# Minibinder variants against 5-hydroxymethyl-dUMP N-hydrolase

Target, a chordate 5-hydroxymethyl-dUMP N-hydrolase (possibly a single domain): MIHFKGLIFYHYSAGDDVAIHTQDMAWLEESDVVVAEVTQPSLGVGYEIGRAVAWKKRILCLYRPDDGKGLSAMVRGAHDGKNFIVKDYQEPEVPGILKEFLSSS

Starting minibinder, 68 residues: MIRELTLFVRMDENGEMQVFPISGDEESIEKNKDFVEKLLTVIDEFYKKGLYKYNVLIVFEYEEEDNQ

In silico complex, binder last:
């Protein structure tokens, strides 16, 4: 059992790819904002970001620079400074970055 | 091996934070605990202050070394 500073209920996804996709899309549509960690290249995260943009969600993308790999232009180039925010981060900066993002809406 | 972790976060009727993983399990959450806690702590603060009722989706993939 995992405890995050109090009571947190976790529902582990089960079932096939269709069930996972369906639940993910339903929660994405129900969300007001999306916070995406984009340091690792990911077709899944990229797909979710694309859908979030189409549904006009506010999106924060957090990228941790390391060995000079660079973030895809599809994500970095989407930064508009208000509804799609791309931030390079180090771990201690994360709370401040998120607070600023959530407060500006 | 690439693992996905997607968390849906909302506030219940009592102002308490609820977190629902879709593609993660206890192991994946534990491996990313510091990052996840930083995000959830901020969201919980917003919920407890009563200023926002926002639903938040947290998505990321991470590379996990196999247990070989």
């Amino acid at each position: 059992m995992i405890h995050f500073k109090g009571l947190i209920f976790y529902h582990y996804s089960a079932g096939d790819d269709v069930a996972i996709h369906t639940q993910d899309m339903a929660w994405l549509e129900e969300s007001d904002v999306v916070v995406a960690e984009v340091t690792q290249p990911s077709l899944g995260v990229g797909y979710e970001i694309g859908r979030a943009v189409a549904w006009k969600k506010r999106i924060l993308c957090l990228y941790r620079p390391d060995d000079g790999k660079g973030l895809s232009a599809m994500v970095r180039g989407a930064h508009d400074g208000k509804n799609f925010i791309v931030k390079d981060y180090q771990e201690p900066e994360v709370p401040g970055i998120l607070k600023e993002f959530l407060s500006s809406s | 091996m690439i693992r996905e972790l997607t968390l849906f976060v909302r506030m219940d009727e009592n102002g308490e934070m609820q977190v629902f993983p879709i593609s993660g399990d206890e192991e994946s959450i534990e491996k990313n605990k510091d990052f996840v806690e930083k995000l959830l702590t901020v969201i919980d603060e917003f919920y407890k202050k009563g200023l926002y009722k926002y639903n938040v989706l947290i998505v990321f993939e991470y590379e996990e070394e196999d247990n070989q």

All structures and binding effects described here are inferred by computation, not observed experimentally.

The site centers on target strand V33–E37, which pairs with binder strand 3 through backbone hydrogen bonds. Binder helix 1 lies against a target helix bearing V94, P95, L98, K99 and L102, while binder strands 1 and 2 meet another helix around target W27. The target's N-terminal segment provides further contacts.

Each variant is compared with the reference, the best design so far, which is initially the starting design. Mutations, all in the binder, carry forward only when a variant becomes the reference.

## 1. E26P

Binder E26, in helix 1, rests against target I2. The predicted binding call for E26P is no change. Proline only grazes target I2 and H11, suggesting that the glutamate's charge and contact contribute little.

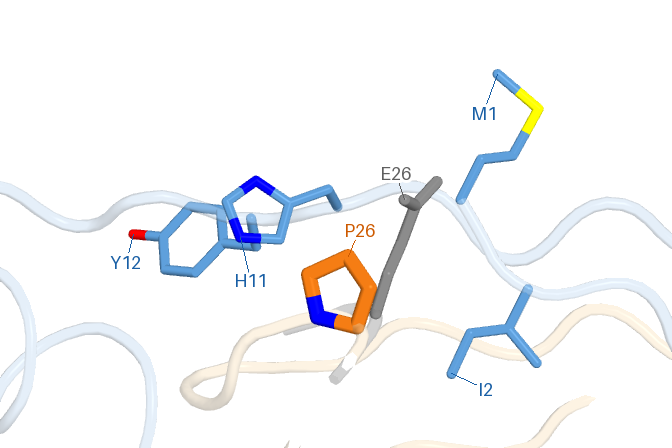
E26P near target M1, I2, H11 and Y12, with the old side chain in gray, the new one in orange and target residues in blue. The close-ups each come from a single predicted structure, whose polar contacts are dashed; a bond that most other predictions lack is treated as absent in the text.

## 2. I22L+S23P

Both positions lie in the loop after binder strand 2, where I22 contacts target Q23, D24 and W27 and binder S23 has no persistent partner. The modeled complex suggests that I22L+S23P tightens binding, and this variant becomes the reference.

Leucine keeps target D24 and W27 and exchanges Q23 for Y12 and I20, while proline forms no lasting contact. Leucine may fit this partly nonpolar surface better, and proline may stiffen the loop, but their contributions cannot be separated.

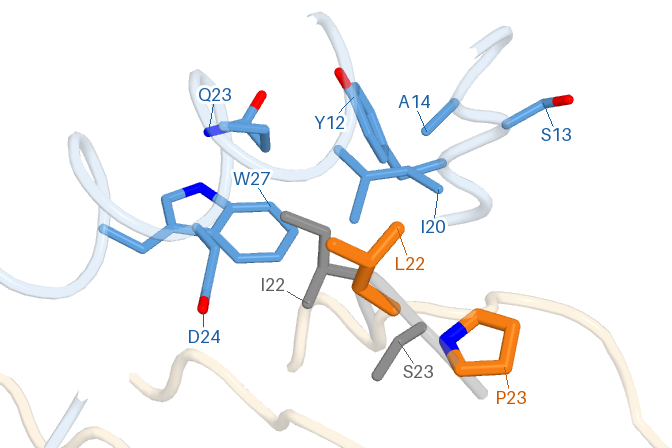
I22L+S23P with target Y12, I20, Q23, D24 and W27.

## 3. I29L

Binder I29, in helix 1, touches target I2 and F9. I29L is of interest because it leaves predicted binding where it was. Leucine meets target I8 instead, and binder strand 2 loses contacts with target F9 and Y10. This part of the target appears to accept alternative nonpolar arrangements.

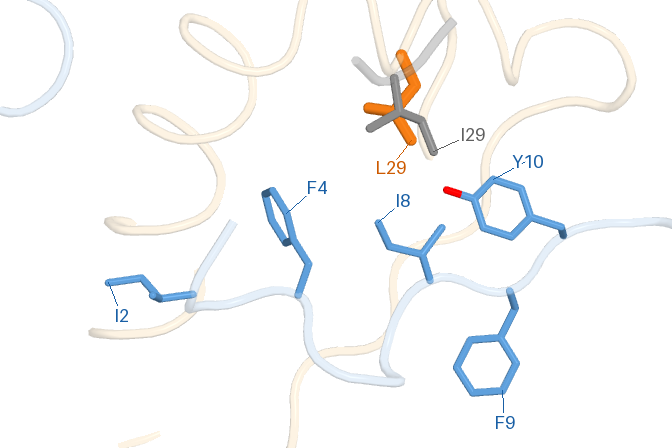
I29L beside target I2, F4, I8, F9 and Y10.

## 4. K38F

Binder K38 extends from helix 1 across target V94 and P95. For K38F, computed binding deteriorates relative to the reference. The ring contacts target E91 instead, and neighboring binder L39 loses target V94. A flexible, positively charged chain probably suits this acid-bordered nonpolar patch better than a rigid ring does.

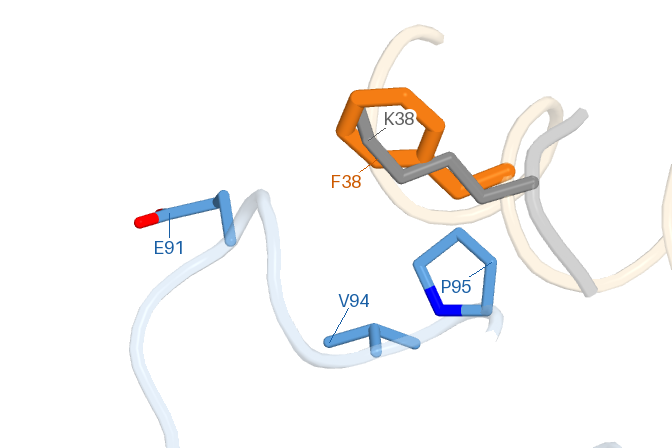
K38F with target E91, V94 and P95.

## 5. E61A

Binder E61, in strand 3, lies against target Q40 and S42. The prediction for E61A is a gain in binding, and the mutation joins the reference.

Alanine retains target Q40. Elsewhere, binder I2 reaches target Q40, binder T6 hydrogen-bonds to target E48, and binder E4 no longer sits near that like charge. These shifts also accompany K38F, so they are unlikely to be the whole explanation. Removing a carboxylate may reduce repulsion from the acidic target surface, or the cost of shedding water.

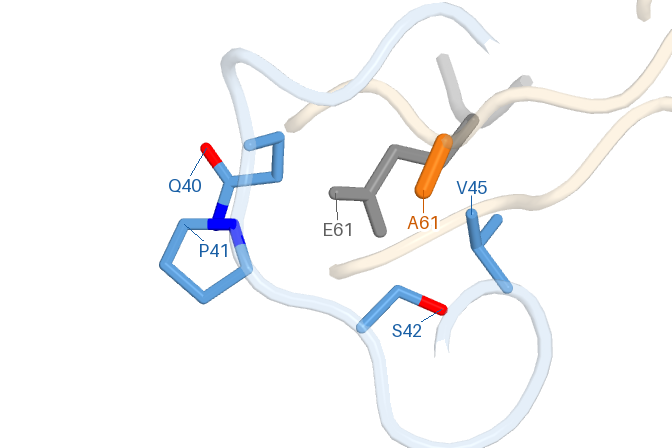
E61A next to target Q40, P41, S42 and V45.

## 6. Y54G

Binder Y54, in the loop before strand 3, leans on target D32. Modeling suggests that Y54G strengthens binding, and the variant becomes the new reference.

Glycine scarcely reaches target D32, but binder Y52 gains target S105, and binder I29 and V36 gain target M1. Glycine permits backbone angles unfavorable to other residues and may let the loop settle more comfortably. Removing a bulky ring beside the aspartate could also help.

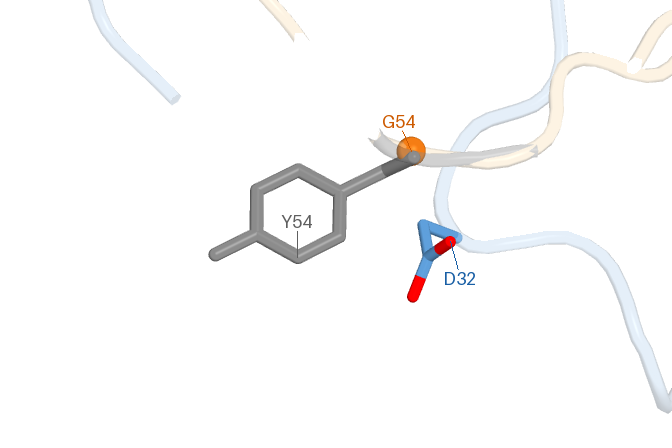
Y54G beside target D32.

## 7. I2V

Binder I2, in strand 1, contacts target Q40. I2V is notable for having no predicted effect on binding. Valine preserves both the contact and the β-branching that suits a strand, so the extra carbon of isoleucine seems dispensable.

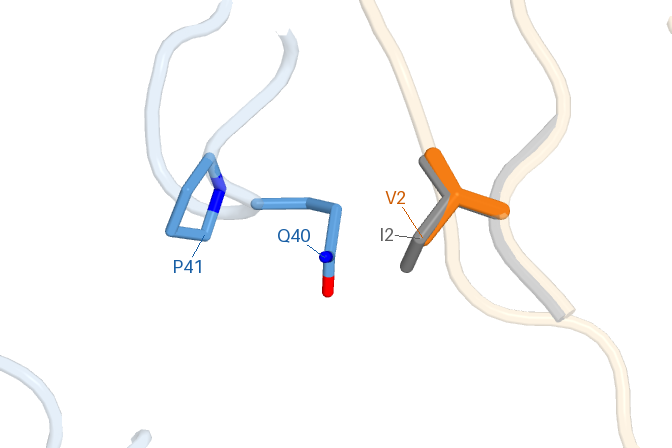
I2V with target Q40 and P41.

## 8. E63A

Binder E63, in strand 3, only brushes target Q40. With E63A, expected binding stays level with the reference. Alanine makes the same marginal contact. Unlike binder E61, this glutamate is probably too peripheral for its removal to matter.

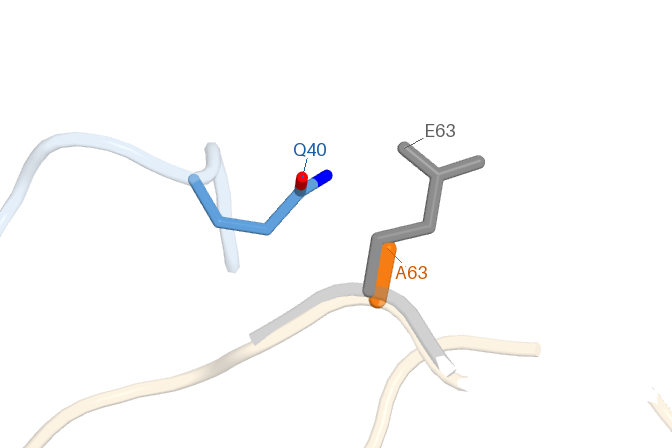
E63A near target Q40.

## 9. F20L

Binder F20, in strand 2, engages the rings of target F9 and W27. The computed call for F20L is no change in binding. Leucine keeps W27 but loses F9, and binder V19 trades its backbone hydrogen bond with target L7 for a packing contact. An aliphatic side chain against target W27 apparently serves about as well as an aromatic one.

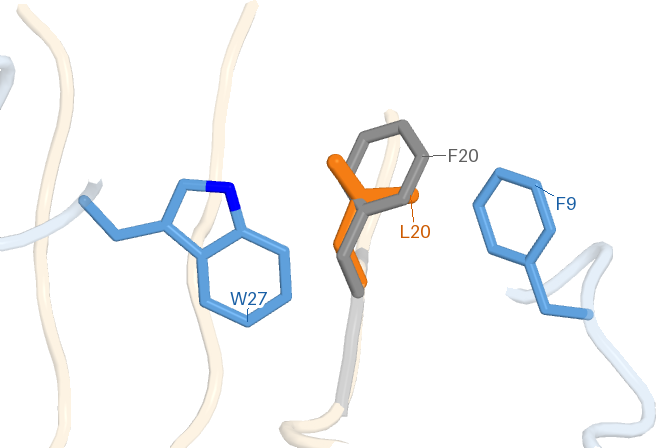
F20L with target F9 and W27.

## 10. N55P

Binder N55, just before strand 3, touches target S31 and hydrogen-bonds with target E30, D32 and V33, largely through backbone atoms. The modeled complex indicates that N55P does not alter binding.

Proline lies against target E30, S31 and D32 and keeps a backbone bond to D32, but the other hydrogen bonds disappear. Added packing and loop rigidity may offset their loss.

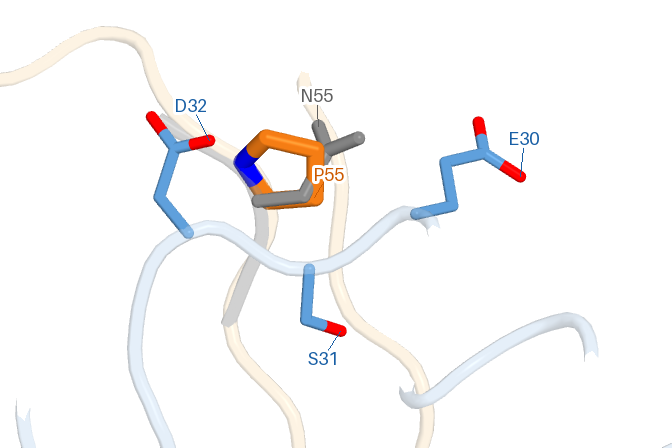
N55P alongside target E30, S31 and D32.

## 11. F8Y

Binder F8, in strand 1, sits against target W27 and E30. F8Y merits attention because predicted binding does not move. Tyrosine keeps both contacts and adds a hydrogen bond to target E30. That bond probably replaces similar ones with water, yielding little net benefit.

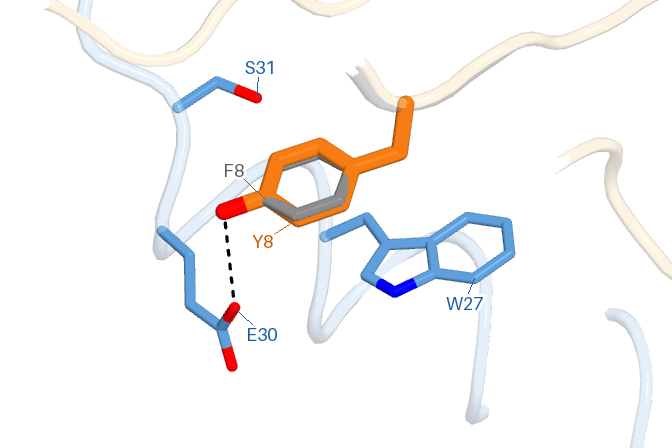
F8Y with target W27, E30 and S31.

## 12. V56I

Binder V56, in strand 3, contacts target V33. For V56I, modeled binding persists essentially unchanged. Isoleucine additionally reaches target L102, while contacts of binder M17 with target L7 and binder Y52 with target S105 lapse. The gains and losses may balance.

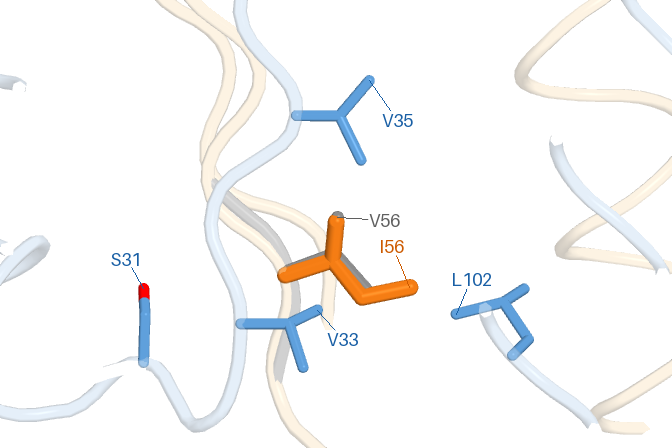
V56I among target S31, V33, V35 and L102.

## 13. E30Y+D44M

In binder helix 1, E30 makes glancing contact with target M1, and binder D44 rests on target F4. The binding prediction for E30Y+D44M is no change.

Tyrosine meets target I2 and F4, and methionine meets target L7, but binder M17 loses those same F4 and L7 partners. The more hydrophobic side chains seem to redistribute contacts with the target's N-terminal segment without improving the overall fit.

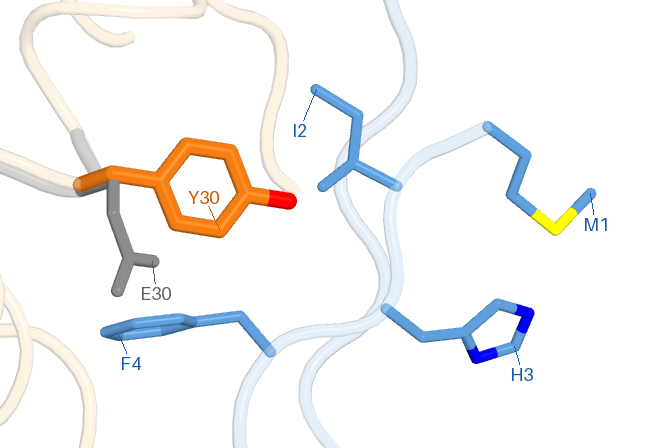
E30Y near target M1, I2, H3 and F4.

## 14. P23S+K33V

Binder loop residue P23 skims target H11, S13, I20 and Q23, while binder K33, in helix 1, contacts target M1. The model suggests that P23S+K33V loosens binding compared with the reference.

Serine has no stable partner, valine contacts target F4 and K5, and binder M17 and Q18 lose contacts with the target's N-terminal segment. The result is consistent with proline usefully constraining the loop. However, valine is a poor helix former and could equally be responsible.

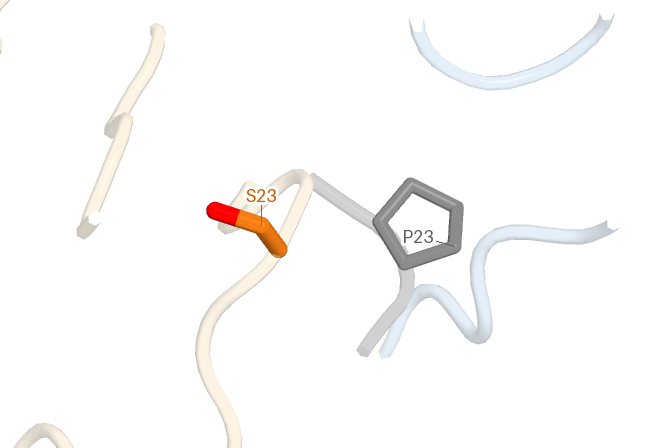
P23S, with the old binder superimposed on the new pose and no target residue close enough to draw.

## 15. I43L+Y52D

Binder I43, in helix 1, lightly contacts target L98 and L102, and binder loop residue Y52 nestles against target V33, L102 and S105. I43L+Y52D is instructive because it is predicted to impair binding.

Leucine keeps the same faint contacts, whereas aspartate holds none of the tyrosine's. Replacing a ring with a short, charged group beside a mostly nonpolar patch is the likelier cause, although neither mutation is tested alone.

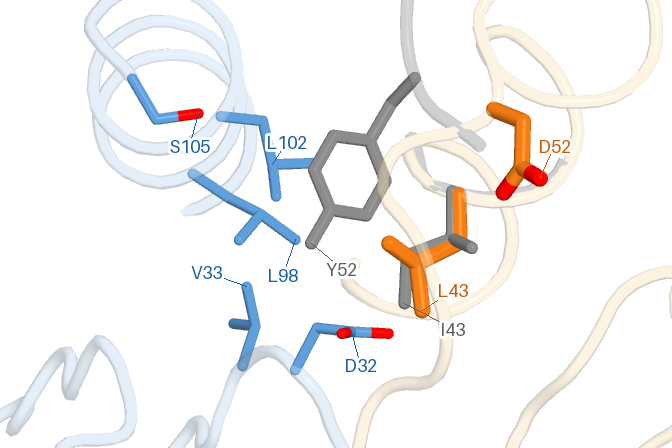
I43L+Y52D with target D32, V33, L98, L102 and S105.

## 16. P21Y

Binder P21, in strand 2, touches target I8 and Y10. With P21Y, computed binding remains comparable to the reference. Tyrosine contacts target I2 and F9 and forms a backbone hydrogen bond with target Y10, while binder V19 loses its backbone bond to target L7. The pairing appears to shift without net benefit.

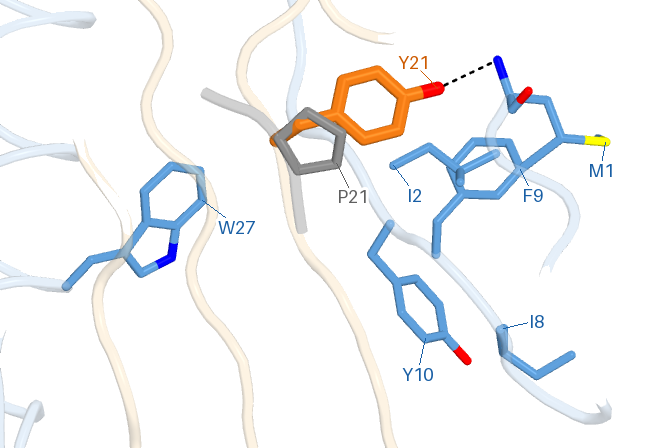
P21Y near target I2, I8, F9, Y10 and W27.

## 17. F20P

In the reference, binder F20 still contacts target F9 and W27 from strand 2. The predicted call for F20P is a loss of binding.

Proline keeps only W27, and the backbone bond between binder V19 and target L7 disappears. Both changes also occur with the neutral F20L, so they do not explain the difference. More plausibly, proline distorts the strand, given its constrained backbone and missing amide hydrogen, or covers target W27 less fully than leucine.

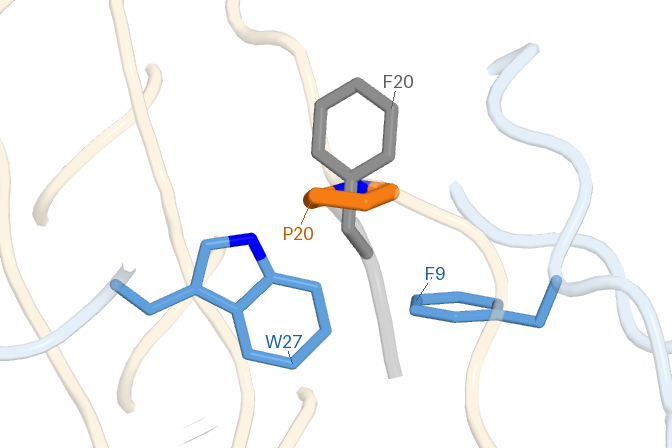
F20P with target F9 and W27.

## Final design and target preferences

The overall best is variant 6, which carries I22L+S23P+Y54G+E61A and ranks far above the starting design in predicted binding.

Final sequence: MIRELTLFVRMDENGEMQVFPLPGDEESIEKNKDFVEKLLTVIDEFYKKGLYKGNVLIVFAYEEEDNQ

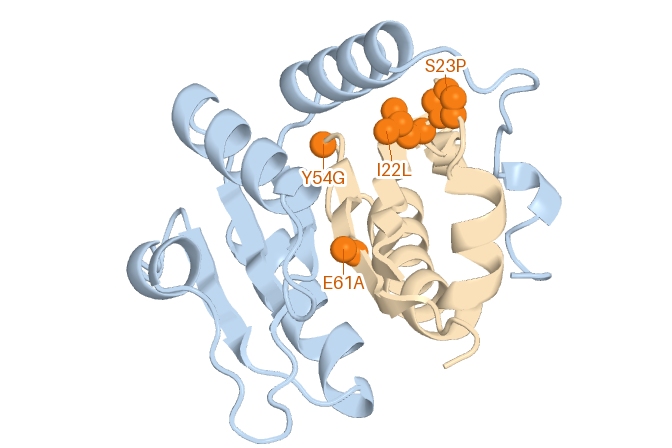
The whole final complex, with the target in pale blue, the binder in pale orange and side chains that differ from the start as orange spheres.

The confidently modeled interface rests on backbone pairing flanked by nonpolar packing. Binder N55, L57 and V59 pair along target D32–E37, and binder V19 pairs with target L7 and F9. Binder F35, L39, V42 and F46 cover the target helix from V94 to L102, where binder E45 forms a salt bridge with target K99. Of these binder positions only 55 is varied, so the roles of the others are inferred from structure alone.

Around target W27, the predictions favor hydrophobic binder side chains: phenylalanine or tyrosine at 8, phenylalanine or leucine at 20, and leucine at 22 together with proline at 23. On either side of the pairing segment of strand 3 they favor small residues, glycine at 54 and alanine at 61. They also favor keeping binder K38 beside target E91, V94 and P95, and probably binder Y52 against target V33 and L102.

The predictions disfavor phenylalanine at binder position 38, proline at 20, tyrosine at 54 and glutamate at 61, along with the combinations P23S+K33V and I43L+Y52D. An added hydrogen bond at position 8 or more hydrophobic bulk against the target's N-terminal segment brings no predicted advantage.